The target is a phage head-tail joining protein from Eubacteriales, or possibly one domain of it: MRKMNQRIIISKYIGEVQNDNGFDEPTWDDEYYSCWSAFKQVSGKEFISAKANNSENIVTFTVRYCNKTKVLLEVGETKKYKVIYKNNDYDILFCSDYNNLHQWIDIKAEVKV

The starting binder is an antibody Fv, with VH and VL each numbered sequentially: VH: QVQLQESGPGLVKPSETLSLTCTVSGFSISKSDWHWVRQAPGKGLEWLGVILQLEETLYNTPFTSRLTISVDTSKNQFSLKLSSVTAADTAVYYCARSYLGAFIHWGQGTLVTVSS VL: EIVLTQSPDFQSVTPKEKVTITCRASQSINDNLHWYQQKPDQSPKLLIKHASTLESGIPSRFSGSGSGTDFTLTINSLEAEDAATYYCQQSYDRLFTFGQGTKLEIK

A model of the two together, with the target as the first chain:
Amino acid sequence: MRKMNQRIIISKYIGEVQNDNGFDEPTWDDEYYSCWSAFKQVSGKEFISAKANNSENIVTFTVRYCNKTKVLLEVGETKKYKVIYKNNDYDILFCSDYNNLHQWIDIKAEVKV
Amino acid sequence: QVQLQESGPGLVKPSETLSLTCTVSGFSISKSDWHWVRQAPGKGLEWLGVILQLEETLYNTPFTSRLTISVDTSKNQFSLKLSSVTAADTAVYYCARSYLGAFIHWGQGTLVTVSS
Amino acid sequence: EIVLTQSPDFQSVTPKEKVTITCRASQSINDNLHWYQQKPDQSPKLLIKHASTLESGIPSRFSGSGSGTDFTLTINSLEAEDAATYYCQQSYDRLFTFGQGTKLEIK
Repeated sequence: MRKMNQRIIISKYIGEVQNDNGFDEPTWDDEYYSCWSAFKQVSGKEFISAKANNSENIVTFTVRYCNKTKVLLEVGETKKYKVIYKNNDYDILFCSDYNNLHQWIDIKAEVKV
Repeated sequence: QVQLQESGPGLVKPSETLSLTCTVSGFSISKSDWHWVRQAPGKGLEWLGVILQLEETLYNTPFTSRLTISVDTSKNQFSLKLSSVTAADTAVYYCARSYLGAFIHWGQGTLVTVSS
Repeated sequence: EIVLTQSPDFQSVTPKEKVTITCRASQSINDNLHWYQQKPDQSPKLLIKHASTLESGIPSRFSGSGSGTDFTLTINSLEAEDAATYYCQQSYDRLFTFGQGTKLEIK
């Protein structure tokens, strides 16, 4: 298993508030879950089948399975969360329970530019 | 505005247990990571340990047998207990909050002197 | 354990000068390195996070650079209020560590 030596934040969508210009903007709980993660740049081969894009922007965060992270495995729930890592937000593409062991969750994510 | 304030006895006798509490205001203690850091007089900063958001603790190696960090969510506080203290444990003790590994908020610090 | 070694331990500096402080890690920590300022009888204050990101509210004369093992904190035009002790800290390993500190004094 990869070393769990990166600090990340799993952020949860709270809702929308109106900005100074009258437009709705999303708000996030940027402290929903602070955790250790393994980080890996995902190769283009893992995502080529459905997309013709630059796969070097796609990464995997591996986190411990727990009450705060298991929600990511529920259908439709990944859209309500994002990952914050260092100076970047990452949009979650999908999550999986590693070998269905309820130990580790792999989060496939893409940096939001 | 997030504020952290250390409290506890300023004098502890050798071989006894040093006990400090950090009271957090303006932020829920059930979120984020909460640390203790100390600084012996005239010396540098020394990280002691952390209690993570799900109450998992990590302690710096020299302190694994003597240090306990705990949280009281109902009082929005976390605490440090350091057993079997000696004069080497005399220091200013800080509580701190980390965000993505950086200490973004610090308490004001409290001096604890270990002396007979 | 990841050891952080700062250089110099002490420096006497003149206002308006450029000051450079280094931090060297005993192994690669990527950019998981943070810088703090501590004035006498005060708590540390975060200046730079993740090697190069300036913390909100910190003057732009402060900057950070480096990755891997070698990191630098730069003060471009030193002001009298910058007299303090500066620390680096790593968050790459589960057990965080600080450098030994660099004390800056005003001539």

Every structure and outcome here is a computer prediction, with no laboratory measurement behind it.

Problem: In round 1, is binding impaired by VH L58I + VL N32S + VL R94G?

Solution: Yes, it is predicted to be impaired. In the starting design, VL R94 rests against target W36, VH L58 grazes that same ring, and VL N32 just reaches target Q6 and K86. The variant cannot be placed reliably on the target. Glycine may leave W36 uncovered, but the three edits cannot be separated. The starting design remains the incumbent, the best so far and the base for new edits.

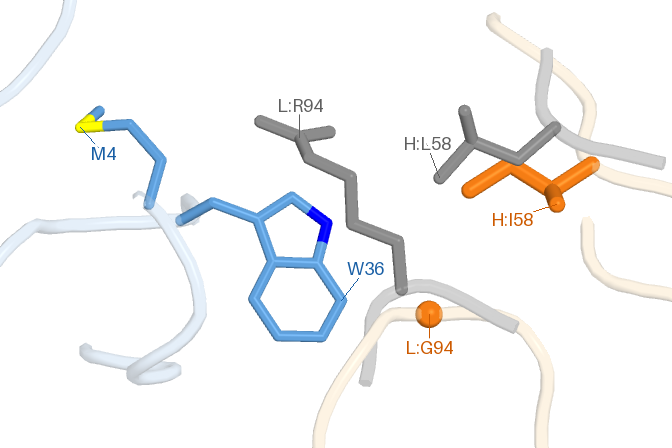
VL R94G and VH L58I are shown near target M4 and W36, with old side chains gray, new ones orange and target residues blue. Throughout, dashed lines are the polar contacts of just the one model drawn; the description keeps to bonds found in a majority of the models.

Problem: In round 2, would you keep the VL N32D variant or drop it?

Solution: Keep it; predicted binding improves. Where asparagine only brushes the target, this CDR-L1 aspartate makes a hydrogen bond to target Q6 and a salt bridge to target K86. It adds negative charge at almost the same size, which probably suits a lysine already paired with VL D31. The variant becomes the incumbent.

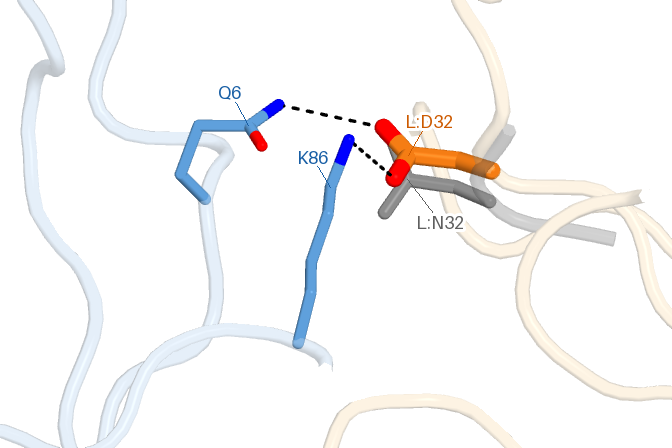
VL N32D is shown with target Q6 and K86.

Problem: In what direction, if any, would VH Q53D move binding in round 3?

Solution: No direction; predicted binding stays about level. The CDR-H2 glutamine hydrogen-bonds to the backbone of target E31, Y32 and S34. The shorter aspartate gives up those bonds, sits against S34 and forms a salt bridge with target K68. Gain and loss seem to cancel, and the incumbent stays.

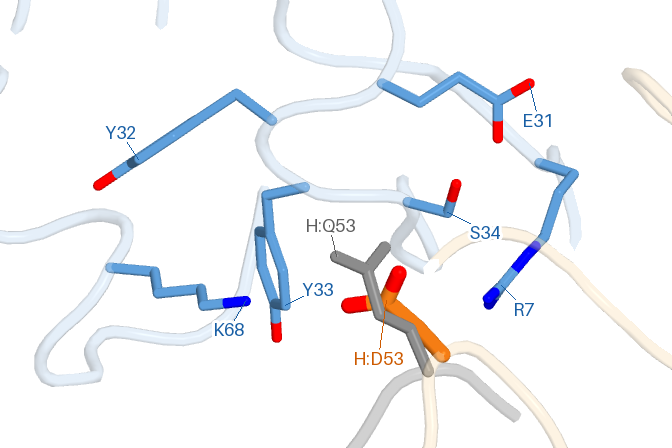
VH Q53D is shown with target E31, Y32, S34 and K68.

Problem: May I ask whether round 4, VH S32R + VH L52N + VH L54I, is bad news for binding?

Solution: Yes, the prediction is very bad news. In the incumbent, VH L52 of CDR-H2 lies against target R7 and W36, VH S32 skims target E31, and VH L54 has no stable partner. No dependable pose emerges for the variant, which is dropped. A polar residue at VH 52 may spoil the packing, or the bulky arginine may not fit.

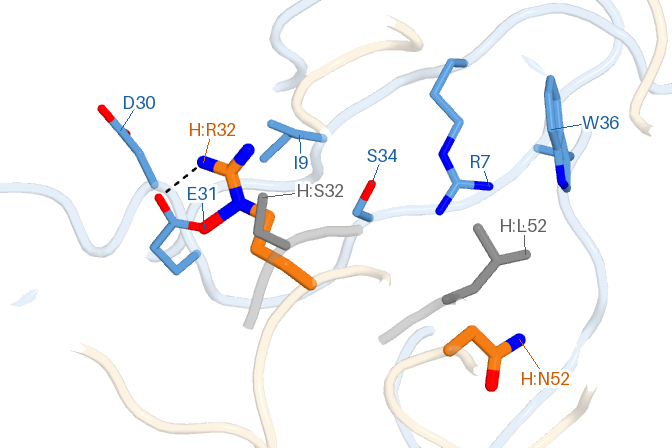
VH S32R and VH L52N are shown with target R7, E31 and W36.

Problem: How would you rate VH Q53A + VH E56T + VH L100D in round 5?

Solution: Very harmful, going by the prediction. Alanine cannot make the side-chain hydrogen bonds of VH Q53, while VH E56 has no lasting contact to lose. VH L100 in CDR-H3 nestles against target I8, I9 and K86, and burying a charge beside two isoleucines is plausibly costly. The variant's placement is too uncertain to confirm this, and it is discarded.

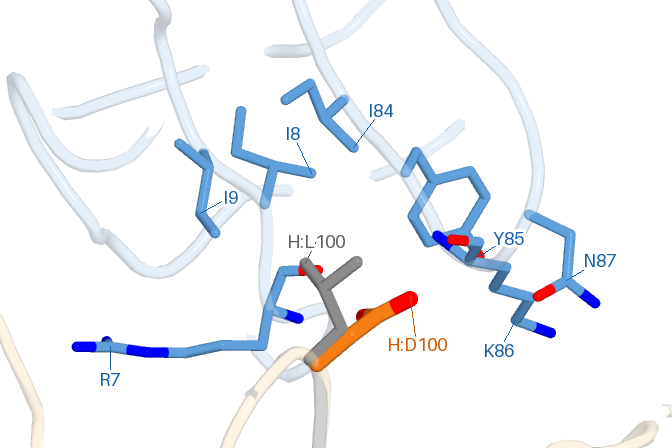
VH L100D, laid onto the earlier design's pose, is shown with target I8, I9 and K86.

Problem: Is binding impaired by VL Y92D in round 6?

Solution: No, it is predicted to be preserved. This CDR-L3 position loses its packing against target K3 but keeps a backbone hydrogen bond to target N5, so the ring appears dispensable. The incumbent is unchanged.

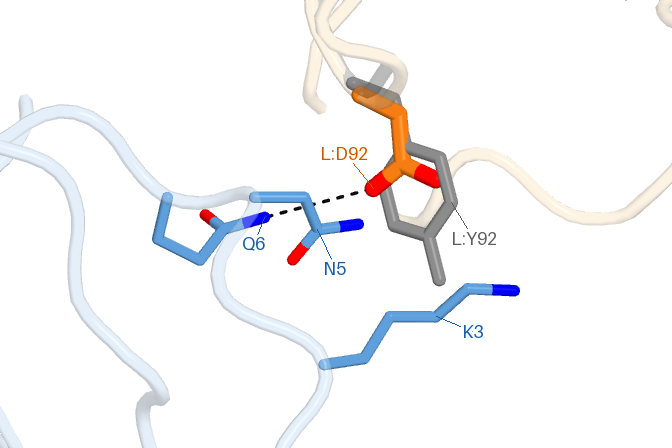
VL Y92D is shown with target K3 and N5.

Problem: Would you keep or drop round 7's VL D31Y + VL Y92I + VL R94Y?

Solution: Drop it; predicted binding suffers badly. In the incumbent, VL D31 pairs with target K86, VL Y92 meets target K3 and N5, and VL R94 engages target W36 and the M4 backbone. The variant has no trustworthy pose. Since VL 92 has already tolerated losing its ring, suspicion leans toward the two lost charged residues.

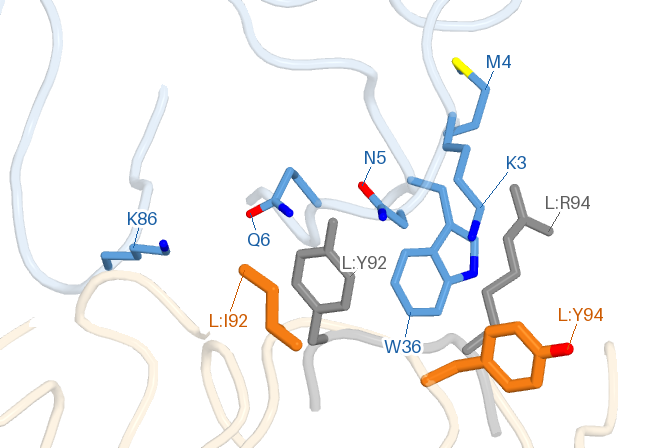
VL Y92I and VL R94Y are shown with target K3, M4, N5 and W36.

Problem: Which way, if any, would VH L100F move binding in round 8?

Solution: Neither way; modelled binding is about the same. Phenylalanine keeps leucine's contacts with target I8, I9 and K86 and adds target R7, I84 and Y85. Meanwhile, packing is lost between VH Y99 and target E31, and between VL D31 and K86. The larger ring may gain at its neighbours' expense. Leucine stays.

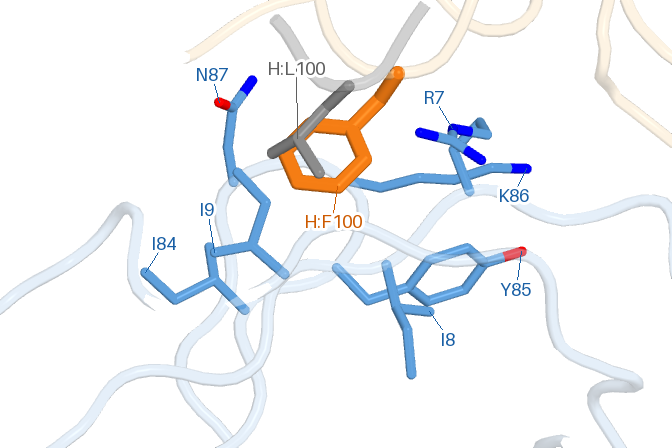
VH L100F is shown with target I8, I9, I84, Y85 and K86.

Problem: If you don't mind my asking, is round 9's VH Q53D + VH Y99R + VL Y92D bad news for binding?

Solution: No, it is very good news, a large predicted gain. Arginine at VH 99 in CDR-H3 lies against target I9 and E31 as tyrosine does, and adds a salt bridge to E31 and a hydrogen bond to the target D30 backbone. VH D53 trades some backbone bonds for a salt bridge to target K68, and VL D92 keeps the bond to target N5. Each aspartate is neutral alone, which points to the arginine, though the edits may cooperate. All three enter the incumbent.

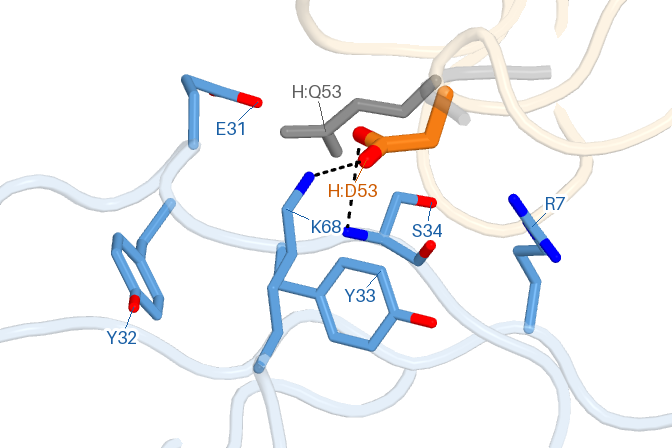
VH Q53D is shown with target Y33, S34 and K68.

Problem: How does VH R99L + VL H50Y + VL D93S rate in round 10?

Solution: Harmful to predicted binding, most likely. Leucine loses arginine's bonds to target D30 and E31 and scarcely reaches target I9. VL Y50 in CDR-L2 adds target N87 to the existing K86 contact, and VL 93 has no regular partner in either form. Losing the arginine is the likeliest cause. The incumbent holds.

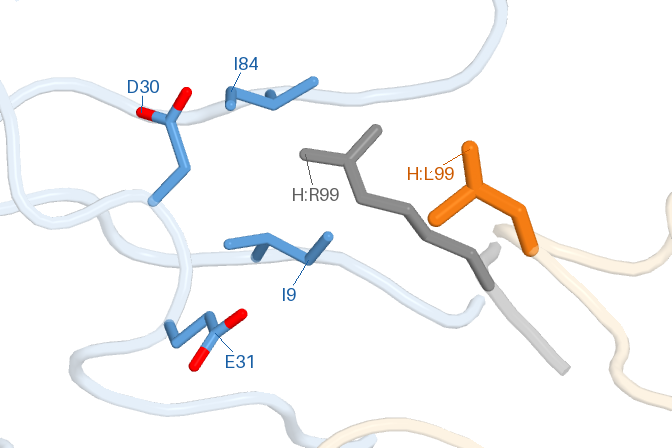
VH R99L is shown with target I9, D30 and E31.

Problem: Is binding impaired by VH R99H alone in round 11?

Solution: Yes, severely, according to the prediction. Histidine, shorter and mostly uncharged, only grazes target I9 and E31, making neither the salt bridge nor the bond to target D30. VH D53 also loses target K68. This single edit isolates the value of arginine, probably its reach and charge together, and VH R99 stays.

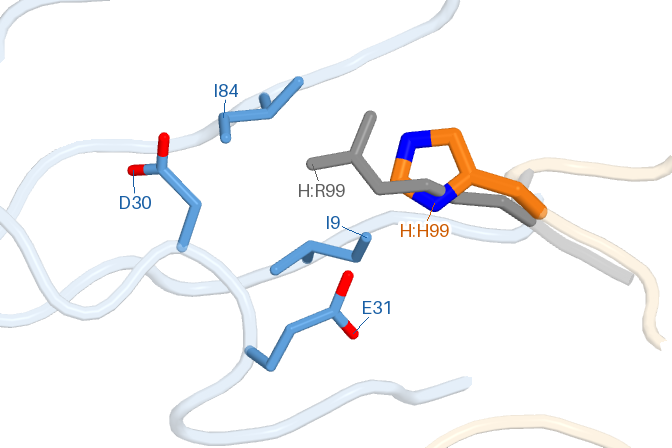
VH R99H is shown with target I9, D30 and E31.

Problem: Would you keep or drop the reversion VL D92Y in round 12?

Solution: Either way; predicted binding hardly shifts. Both residues make the backbone hydrogen bond to target N5, again suggesting that the side chain matters little. The incumbent retains aspartate.

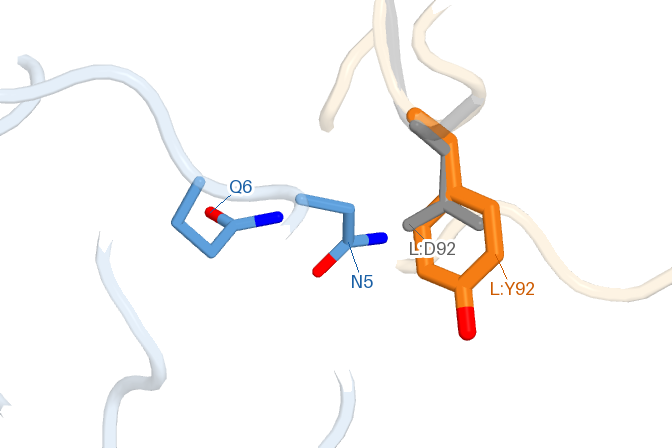
VL D92Y is shown with target N5 and Q6.

Problem: In what direction, if any, would VH D53L + VH G101S + VL E55D move binding in round 13?

Solution: Upward, in the prediction. The edited residues' own contacts do not explain it: VH L53 gives up target Y33, S34 and K68, VH 101 still only brushes target R7, and VL 55 remains unengaged. Nearby, however, VH L54 settles against Y33 and K68, and VH E55 switches its salt bridge from target R64 to R7. A rearranged CDR-H2 may be responsible, but no one edit can take the credit. All three join the incumbent.

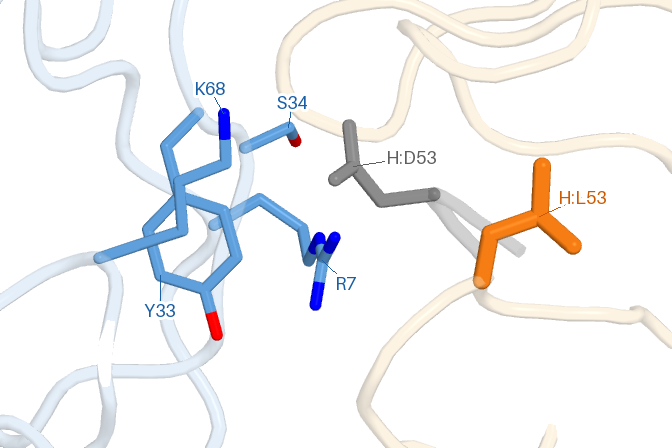
VH D53L is shown with target R7, Y33, S34 and K68.

Problem: May I ask whether VH L52D + VH R99H + VL D32Q is bad news in round 14?

Solution: Yes, very bad news for computed binding. VH 52 lets go of target R7 and W36, VH H99 retains only target I9, and VL Q32 loses the bonds to target Q6 and K86. Histidine is already damaging alone, and the other losses may add to it. The variant is rejected.

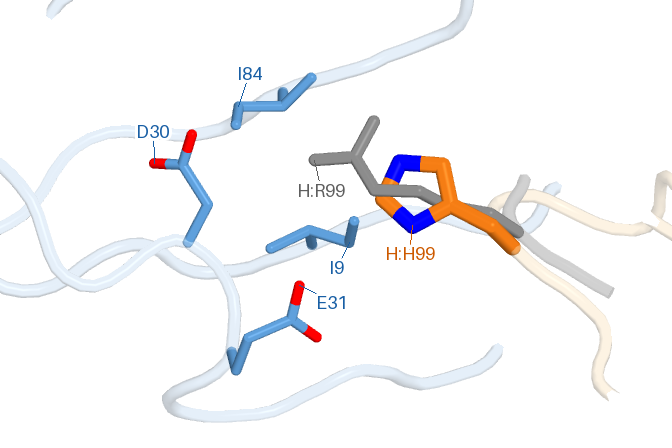
VH R99H is shown beside target I9, D30, E31 and I84.

Problem: How would you rate round 15's VH L52M + VH R99I + VL D32E?

Solution: Very harmful, the prediction says. Methionine preserves the packing against target R7 and W36, and glutamate keeps the target K86 salt bridge, though not the bond to target Q6. Isoleucine loses target D30 and E31, and the whole pose shifts. Arginine's removal is again the main suspect. Nothing is carried forward.

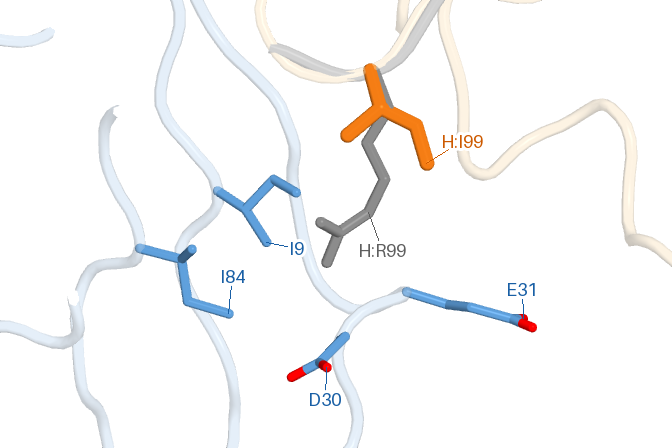
VH R99I is shown with target I9, D30 and E31.

Problem: Is binding impaired by VL S91R in round 16?

Solution: Yes, modelled binding is impaired. The CDR-L3 serine hardly meets target N5, whereas arginine bonds to its backbone and leans on target W36. Yet VL D92 and VL R94 both lose their own N5 contacts, so the long side chain seems to displace better interactions. Serine stays.

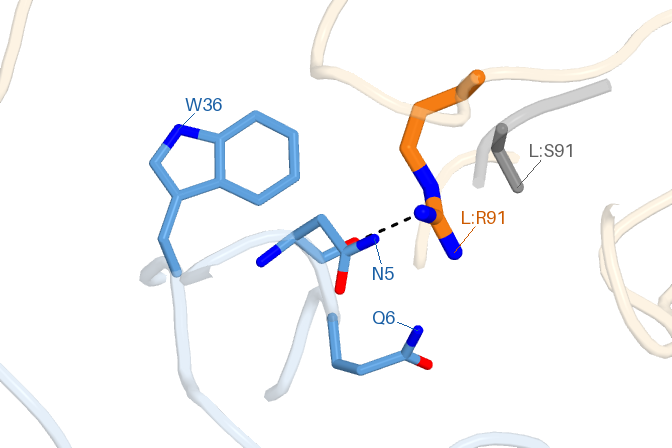
VL S91R is shown with target N5 and W36.

Problem: Would you keep or drop VH R99Y + VL D92Y + VL R94E in round 17?

Solution: Drop it; predicted binding falls steeply. The edits remove the VH arginine that holds target D30 and E31 and the VL arginine lying against target N5 and W36, while the VL 92 swap is neutral alone. With no reliable pose, the new contacts are unknown, and both arginine losses may contribute.

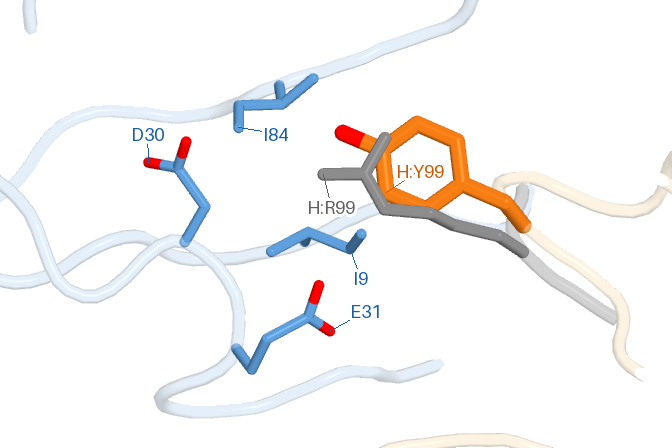
VH R99Y is shown with target I9, D30 and E31.

Problem: Which way, if any, would VH R99Y + VL D31N + VL D92Y move binding in round 18?

Solution: Downward, as modelled. VH Y99 still packs against target I9 and E31 but lacks arginine's polar bonds. VL N31 exchanges a salt bridge to target K86 for a hydrogen bond, and VL Y92 keeps the bond to target N5. Round 17 shares two of these edits and falls further, suggesting that VL R94E costs more than VL D31N. The incumbent stands.

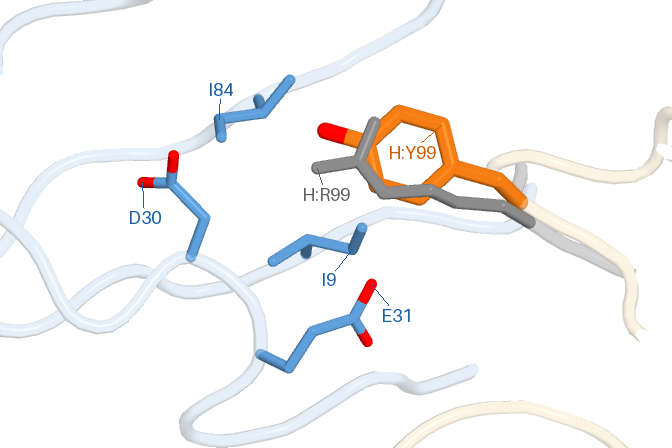
VH R99Y is shown beside target I9, D30, E31 and I84.

The best design overall comes from round 13 and is predicted to bind far better than the start. It carries VH Q53L + VH Y99R + VH G101S + VL N32D + VL E55D + VL Y92D: VH: QVQLQESGPGLVKPSETLSLTCTVSGFSISKSDWHWVRQAPGKGLEWLGVILLLEETLYNTPFTSRLTISVDTSKNQFSLKLSSVTAADTAVYYCARSRLSAFIHWGQGTLVTVSS VL: EIVLTQSPDFQSVTPKEKVTITCRASQSINDDLHWYQQKPDQSPKLLIKHASTLDSGIPSRFSGSGSGTDFTLTINSLEAEDAATYYCQQSDDRLFTFGQGTKLEIK

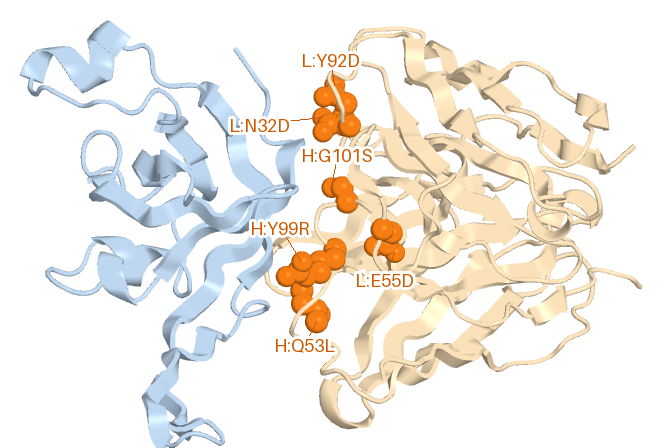
The whole final complex is shown with the target pale blue, the binder pale orange and the side chains that differ from the start as orange spheres.

So what does this target want from a binder? The predictions favor matched charges around hydrophobic packing. The clearest preferences are arginine at VH 99, reaching target E31 and the D30 backbone, and aspartate at VL 32, joining VL D31 at target K86. Further salt bridges, never tested by an edit, link VH K31 to target D29, VH D33 and VH E55 to target R7, and VH R97 to target E31.

For packing, the predictions favor leucine or phenylalanine at VH 100 against target I8 and I9. Less directly, combined edits support a nonpolar VH 52 and arginine at VL 94 beside target W36. VL 92 accepts tyrosine or aspartate, and VH 53 also appears tolerant.

They weigh against replacing VH R99 with histidine and, in combined edits, with leucine, isoleucine or tyrosine. They also disfavor a bulky arginine at VL 91 and, less certainly, acids at VH 52, VH 100 or VL 94.